Antibody Fv design against a DUF2188 domain-containing protein

The target was a DUF2188 domain-containing protein from Hyphomicrobiales, possibly a single domain of it. Its binding site spanned several strands and the adjoining loops.

Target sequence: MKRDQHHVMPSPNGGWSVRQSGALRASRTFDKQADAVAYARDKLRKNGGELFVHGKDGTVRSHDTYAKQKFG

Starting antibody Fv: VH: QVQLVESGGGVVQPGRSLRLSCAASGFTFSSSIMHWVRQAPGKGLEWVAIIWDGGGSTYYADSVKGRFTISRDNSKNTLHLQMNSLRAEDTAIYYCARLDPLSSGKTVTYGFHVWGQGTTVTVSS VL: QSVLTQPPSVSEAPRQRVTISCSGSSSNIGSNLVNWYQQFPGKAPKLLIYYNNKRASGVSDRFSGSKSGTSASLAISGLQSEDEAYYYCAAGDSISDEMVFGGGTKLTVL

Binder residues carry H: for the heavy chain or L: for the light chain, and target residues have no prefix. Numbering is sequential along each chain. All structures and outcomes here were computed rather than measured, and may not reflect real binding.

In the starting model, the target loop from Lys56 to Val60 lay against both chains. CDR-H2 also covered Met9 and Pro10 and formed a salt bridge with Arg19. CDR-H3 reached the strand residues His7, Phe52 and His54, while the light chain met Arg61, Ser62 and His63. Each mutant was made from the best design so far and compared with it.

1. The mutations were H:Gly55 to Leu and L:Gly92 to Asp. Put simply, they were predicted to loosen binding, and both were dropped. H:Gly55, in CDR-H2, had made no stable contact, while L:Gly92, in CDR-L3, had grazed Asp57, Thr59 and Arg61. The mutant could not be placed reliably on the target. Crowding or charge repulsion near Asp57 was plausible, but neither mutation could be singled out.

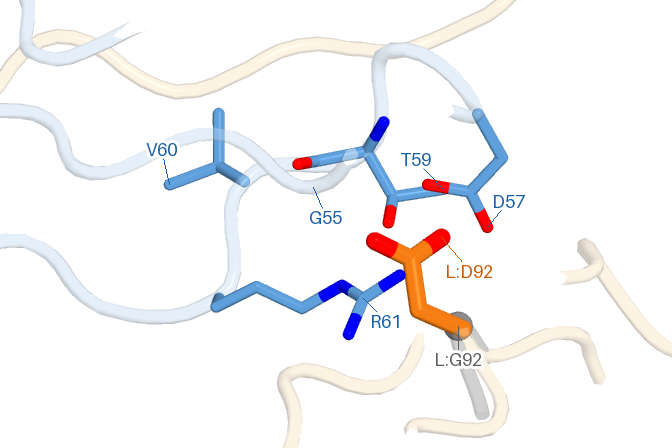
L:Gly92 to Asp, overlaid on the earlier design's pose near Asp57, Thr59 and Arg61, with the old side chain gray, the new one orange and target residues blue. Throughout, dashed lines are the polar contacts of just the one model drawn; the text goes by what most predictions agree on, which may be fewer bonds.

2. If tested, H:Ile50 to Val with H:Asp100 to Met would be expected to come out ahead of the best design so far. Both were kept. The smaller valine in CDR-H2 still rested against Asp57. In CDR-H3, the aspartate had lacked a lasting partner, whereas methionine reached Val60, a nonpolar surface that probably suited it better. H:Ile33 also met Gly58 and H:His35 hydrogen-bonded to the Asp57 backbone, although H:Lys106 lost its backbone bond to Gln5. The two mutations were not tried separately.

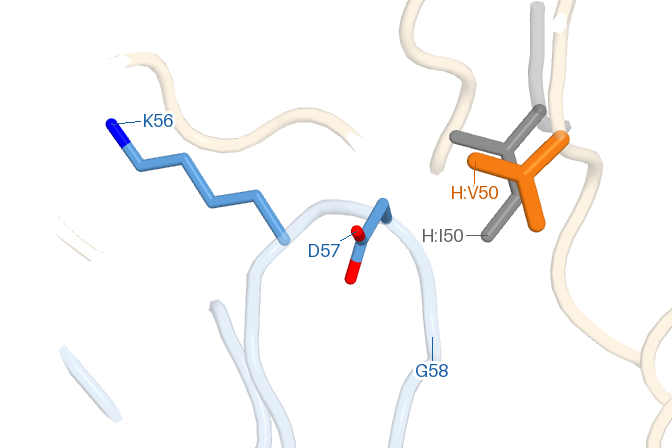
H:Ile50 to Val beside Lys56, Asp57 and Gly58.

3. In the presence of H:Asp53 to Glu and H:Tyr59 to Leu, both in CDR-H2, modelled binding appeared diminished, and neither was kept. Glutamate preserved the salt bridge to Arg19. Leucine still met Lys56 but lost Pro10, perhaps because a flat aromatic ring fits proline better. Elsewhere, H:Trp47 left Asp57, and the hydrogen bonds from L:Ser94 to Arg61 and from the L:Met99 backbone to Asp57 disappeared.

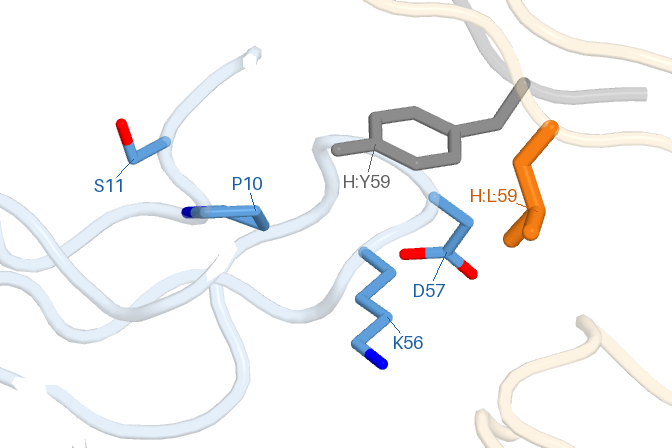
H:Tyr59 to Leu near Pro10 and Lys56.

4. This mutant combined H:Leu102 to Tyr, H:Lys106 to Gln and L:Tyr51 to Glu. It was predicted to stick about as tightly as before and was not adopted. In CDR-H3, tyrosine stayed against His7 and Met9 but lacked leucine's backbone hydrogen bond with Gly22, while H:Gln106 gained a backbone bond to Gln5. In CDR-L2, glutamate gave up Val60 and hydrogen-bonded to His63. Gains and losses may have cancelled.

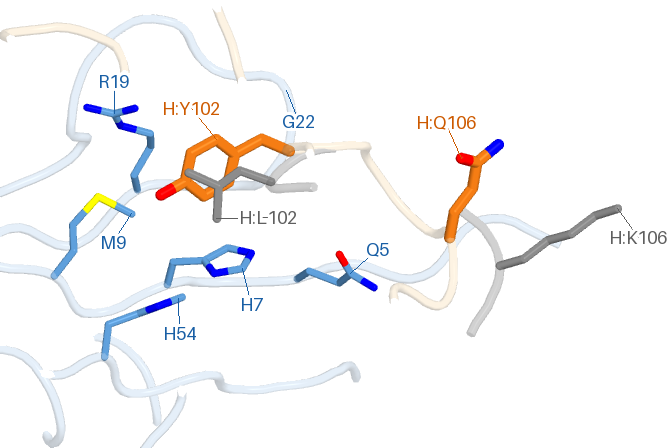
H:Leu102 to Tyr and H:Lys106 to Gln near Gln5, His7, Met9 and Gly22.

5. In a test, H:Asp53 to Gln, L:Ser31 to Asp and L:Asp93 to Asn together would be expected to fall behind the best design so far. They were discarded. Neutral glutamine lost the salt bridge to Arg19, and the L:Met99 backbone bond to Asp57 also went. Both light-chain positions only skimmed Arg61, before and after. The missing charge pair was a likely cause, though it was not isolated.

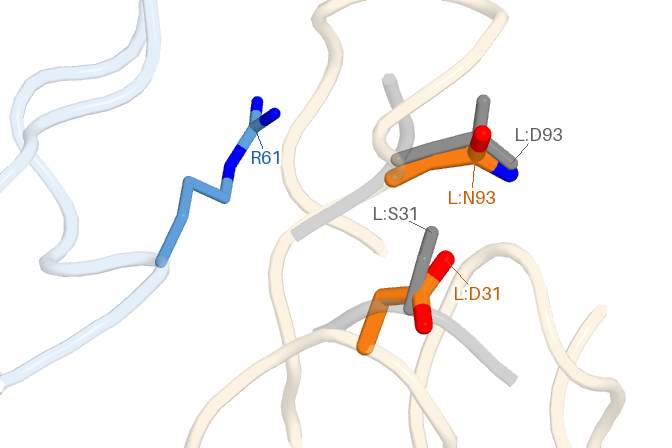
L:Asp93 to Asn and L:Ser31 to Asp beside Arg61.

6. With H:Leu102 to Glu, L:Leu33 to Ile and L:Asp97 to Asn present, computed binding appeared weaker, and the mutant was set aside. Glutamate lost leucine's hold on His7, Met9 and Gly22. In CDR-L1, isoleucine retained Val60 but no longer reached Arg61 or Ser62, while L:Asn97 lay against Lys56 as the aspartate had. Both leucines may have supplied a nonpolar fit that a charged or differently branched side chain could not match.

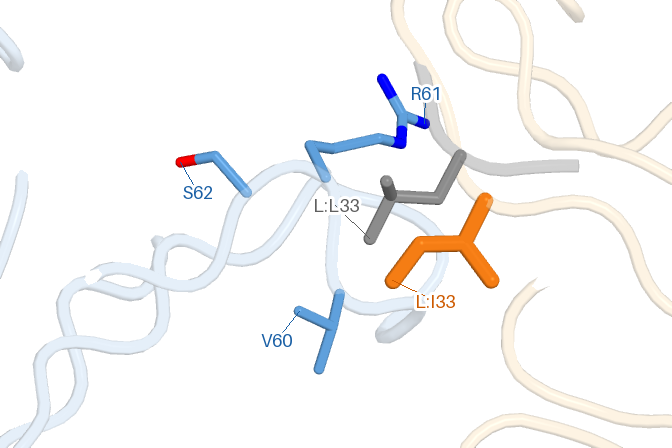
L:Leu33 to Ile beside Val60, Arg61 and Ser62.

7. Put simply, H:Val108 to Trp with L:Met99 to Tyr left predicted binding much as it was, and the pair was not kept. The CDR-H3 valine had only brushed Gln5 and Phe52, and tryptophan found no stable partner. In CDR-L3, tyrosine lay against Asp57 and Thr59 but lacked methionine's backbone hydrogen bond to Asp57. The added aromatic bulk brought no evident net benefit.

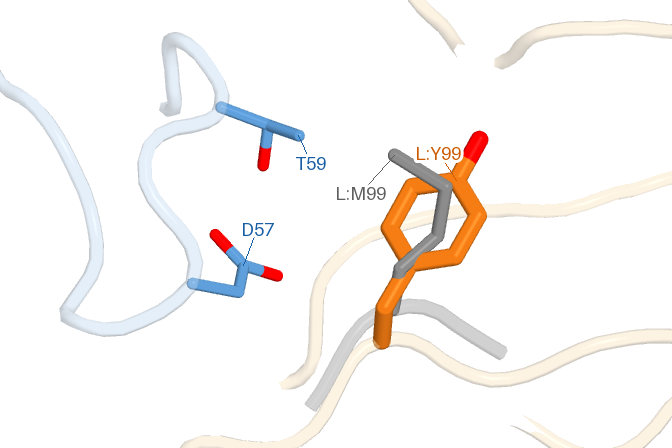
L:Met99 to Tyr beside Asp57 and Thr59.

8. If tested, H:Ile33 to Phe would be expected to trail the best design so far, so isoleucine stayed. This CDR-H1 position kept its contact with Gly58 and added Met9. However, H:Trp52 came away from His54 and Gly58, and H:Tyr59 from Pro10. The larger ring probably disturbed these aromatic residues, outweighing new contacts at Lys56, Asp57 and Thr59.

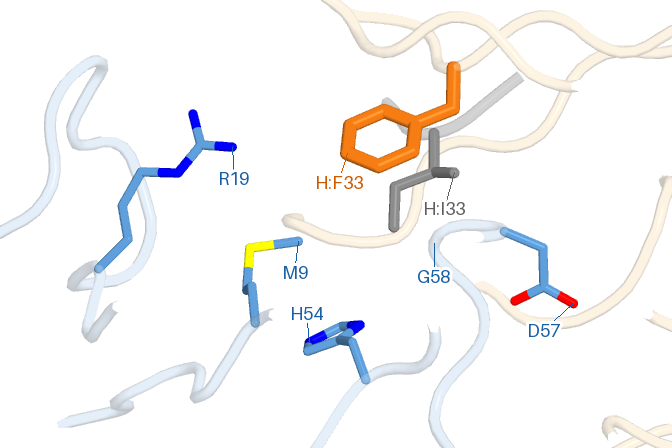
H:Ile33 to Phe near Met9, His54 and Gly58.

9. In the presence of H:Ser57 to Pro, H:Ser104 to Asn and H:Lys106 to Gln, predicted binding appeared enhanced, and all three were carried forward. In CDR-H2, serine had only skirted Pro10, Ser11 and Pro12, whereas proline settled against them. The two CDR-H3 positions remained in glancing contact with the target. Proline's compact, rigid ring offered the clearest explanation, although the gain belonged to the set as a whole.

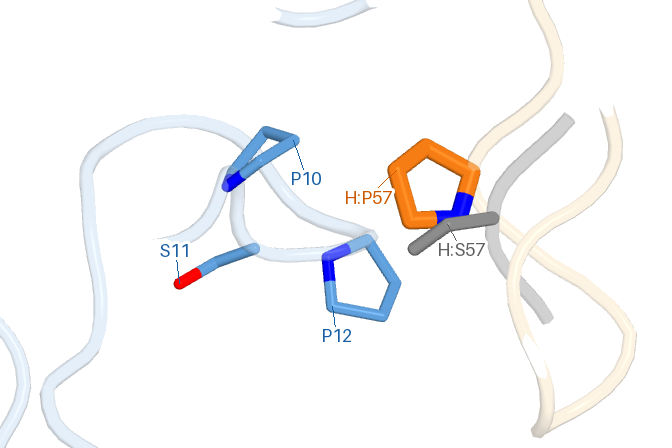
H:Ser57 to Pro beside Pro10, Ser11 and Pro12.

10. The mutation H:Tyr110 to Ile was predicted to leave the binder sticking about as before, and tyrosine was retained. This CDR-H3 residue had lain against Thr59 and Val60 and hydrogen-bonded to the Val60 backbone. Isoleucine kept only the nonpolar contact with Val60. A new contact from H:Leu99 to Thr59 and a hydrogen bond from L:Tyr51 to His63 may have compensated.

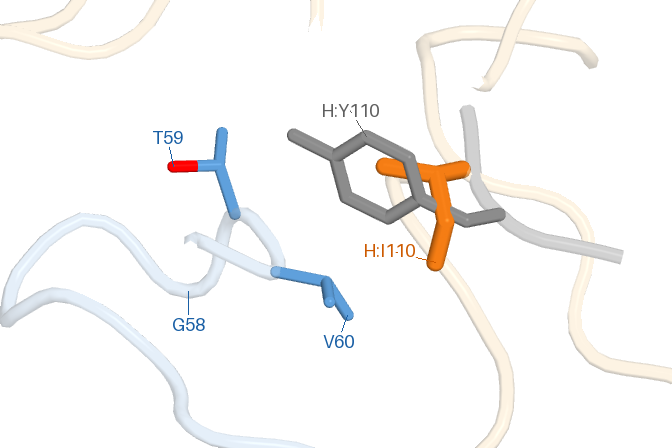
H:Tyr110 to Ile near Gly58, Thr59 and Val60.

11. Put to a test, H:Pro57 to Leu would be expected to finish far behind the best design so far. It was rejected. Leucine still covered Pro10, Ser11 and Pro12, but H:Asp53 lost its salt bridge to Arg19, H:Met100 its contact with His54, and H:Leu102 its backbone bond with Gly22. This suggested that proline's small size or backbone restraint helped seat the wider heavy-chain interface.

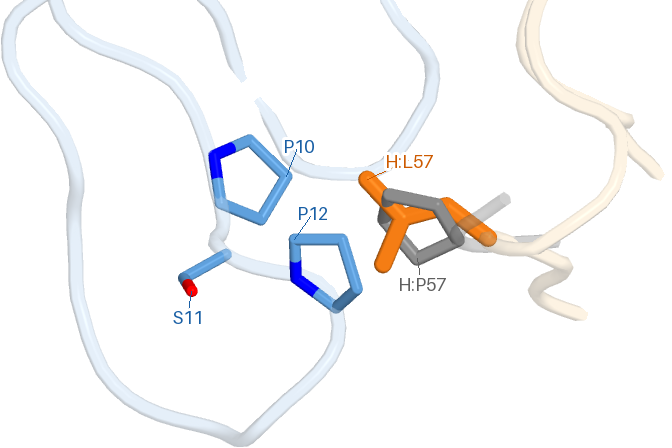
H:Pro57 to Leu beside Pro10, Ser11 and Pro12.

12. With L:Tyr51 to Glu as the only mutation, modelled binding appeared stronger, and this became the best design so far. Tyrosine had leaned on Val60 and His63. Glutamate let go of Val60 but stayed against His63 and added a hydrogen bond to it, with no contact changes elsewhere. A carboxylate readily accepts a hydrogen bond from histidine, which probably served this spot better than aromatic bulk.

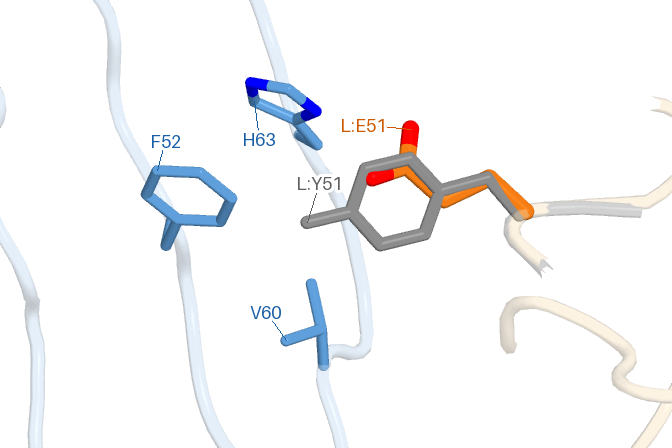
L:Tyr51 to Glu near Phe52, Val60 and His63.

13. This mutant carried H:Pro101 to Ile, H:Leu102 to Tyr and L:Met99 to Leu. In short, it was predicted to stick less tightly, and it was dropped. Isoleucine reached His54, where proline had made no stable contact, and H:Thr107 gained hydrogen bonds to Gln5 and His7. Tyrosine kept His7 but traded Met9 and the Gly22 bond for Ser21, L:Leu99 lost Thr59, and H:Met100 left Phe52. The new contacts apparently did not make up for the losses.

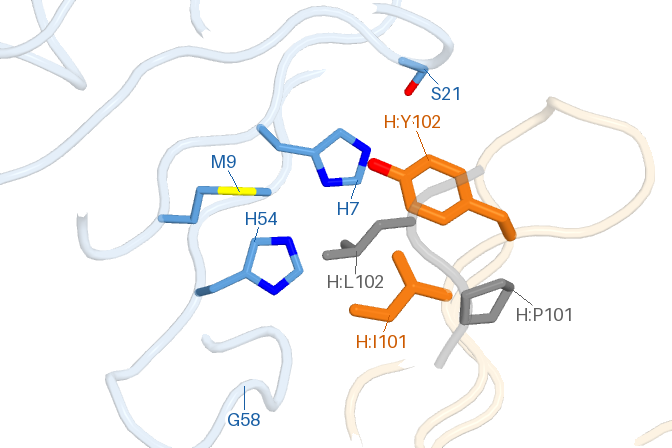
H:Leu102 to Tyr and H:Pro101 to Ile near His7, Met9, Ser21 and His54, with the old binder overlaid on the new pose.

14. If tested together, H:Leu102 to Tyr, H:His113 to Asp and L:Asn32 to Gly would be expected to come out behind the best design so far. None was kept. Tyrosine held His7 but lost Met9 and Gly22, and H:Met100 again left Phe52. In CDR-L1, glycine removed the side chain that had rested against Arg61 and hydrogen-bonded to it. Any of these losses could have contributed. Neither residue at H:113, in CDR-H3, engaged the target consistently.

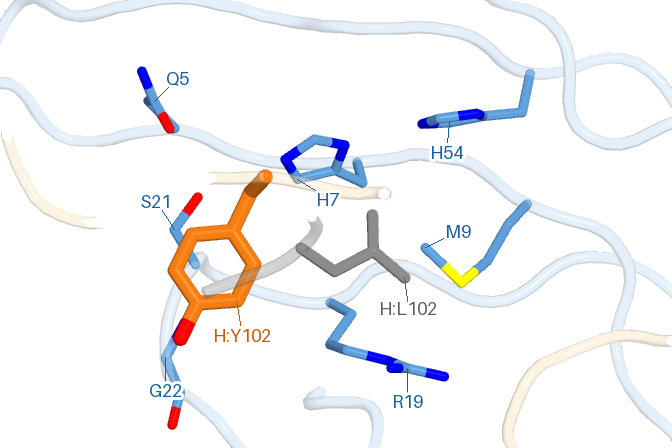
H:Leu102 to Tyr near His7, Met9, Ser21 and Gly22.

15. In the presence of H:Leu102 to Tyr alone, computed binding appeared greatly diminished, and leucine stayed. Tyrosine retained His7 and Met9 and even hydrogen-bonded to Arg19, but the backbone bond with Gly22 was lost, and H:Tyr110 replaced H:Met100 against Phe52. Every replacement of H:Leu102 had broken the Gly22 bond, suggesting that leucine let the two backbones meet. In mutant 4, the accompanying mutations may have masked this cost.

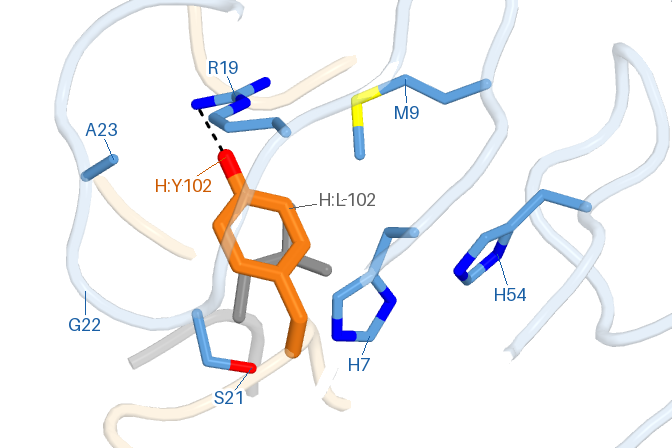
H:Leu102 to Tyr near His7, Met9, Arg19 and Gly22.

16. Put simply, L:Met99 to Leu by itself was predicted to make the binder hold less tightly, so methionine was retained. Leucine preserved the backbone bond to Asp57 and the contact with Thr59, and also pressed against Asp57. These local contacts did not explain the decline. Across the interface, H:Leu99 gained Thr59 while H:Met100 lost Phe52, so the effect may have been indirect.

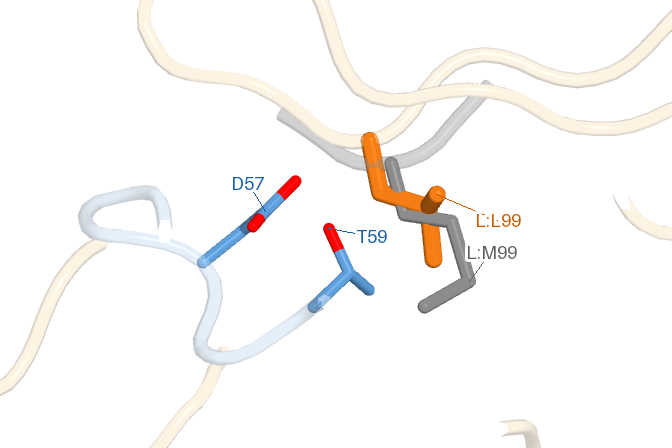
L:Met99 to Leu beside Asp57 and Thr59.

17. If tested, H:His113 to Asp with L:Met99 to Leu would be expected to land far behind the best design so far. Both were discarded. Leucine reproduced methionine's contacts with Asp57 and Thr59, and position H:113 still had no lasting partner on the target. Comparison with mutant 16 suggested that the aspartate added a penalty in this pairing, but the contacts did not show why.

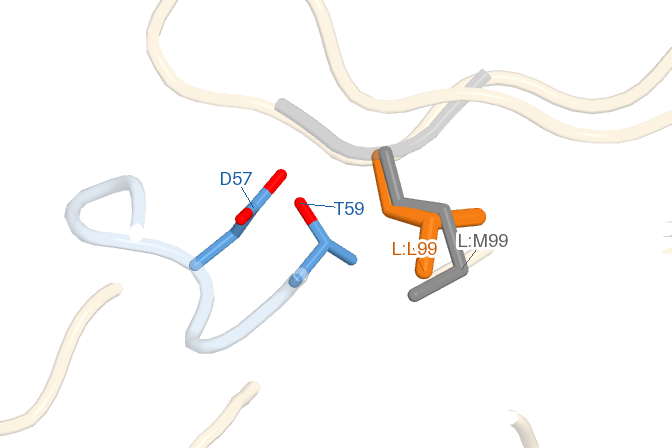
L:Met99 to Leu with Asp57 and Thr59.

The best design overall was mutant 12: VH: QVQLVESGGGVVQPGRSLRLSCAASGFTFSSSIMHWVRQAPGKGLEWVAVIWDGGGPTYYADSVKGRFTISRDNSKNTLHLQMNSLRAEDTAIYYCARLMPLSNGQTVTYGFHVWGQGTTVTVSS VL: QSVLTQPPSVSEAPRQRVTISCSGSSSNIGSNLVNWYQQFPGKAPKLLIYENNKRASGVSDRFSGSKSGTSASLAISGLQSEDEAYYYCAAGDSISDEMVFGGGTKLTVL

It carried H:Ile50 to Val, H:Ser57 to Pro, H:Asp100 to Met, H:Ser104 to Asn, H:Lys106 to Gln and L:Tyr51 to Glu. It was predicted to bind far better than the starting design, with moderate confidence in the modelled interface.

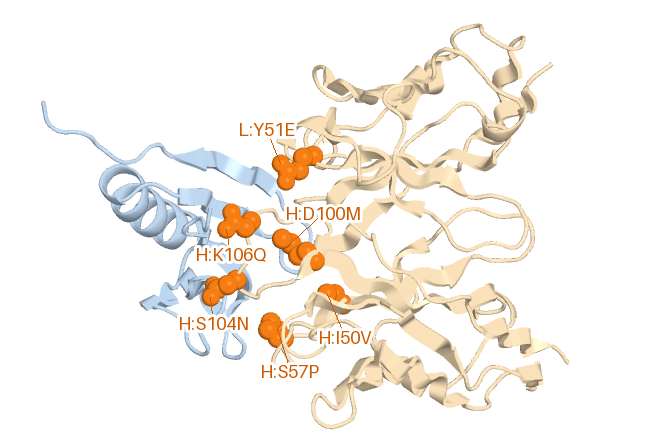
The whole final complex, with the target pale blue, the binder pale orange and side chains that differ from the start as orange spheres.

The predictions favored a binder that enclosed the target's Lys56 to Val60 loop and laid well-fitted nonpolar side chains on the neighboring strands. H:Trp47, H:Val50, H:Trp52, H:Leu99 and L:Met99 surrounded the loop, while flexible H:Met100 covered Phe52, His54 and Val60. Aliphatic H:Leu102 sat on His7 and Met9 with its backbone bonded to Gly22. The stretch from Pro10 to Pro12 was best served by rigid H:Pro57, with aromatic H:Tyr59 alongside. Around this core, the favored polar partners were an acid at H:53 for Arg19, glutamate at L:51 for His63, and L:Asn32 and L:Asp97 for Arg61. Position H:110 accepted either tyrosine or isoleucine against Val60.

The predictions disfavored phenylalanine at H:33, leucine at H:57 or L:99, and tyrosine at H:102. On the less direct evidence of combined mutations, they also argued against neutralizing H:Asp53, removing the L:Asn32 side chain, placing an acid at H:102 or H:113, and enlarging H:Gly55 and L:Gly92 together. Overall, they favored side chains that fitted without displacing their neighbors over bulkier ones that gained a local contact at the expense of the surrounding interface.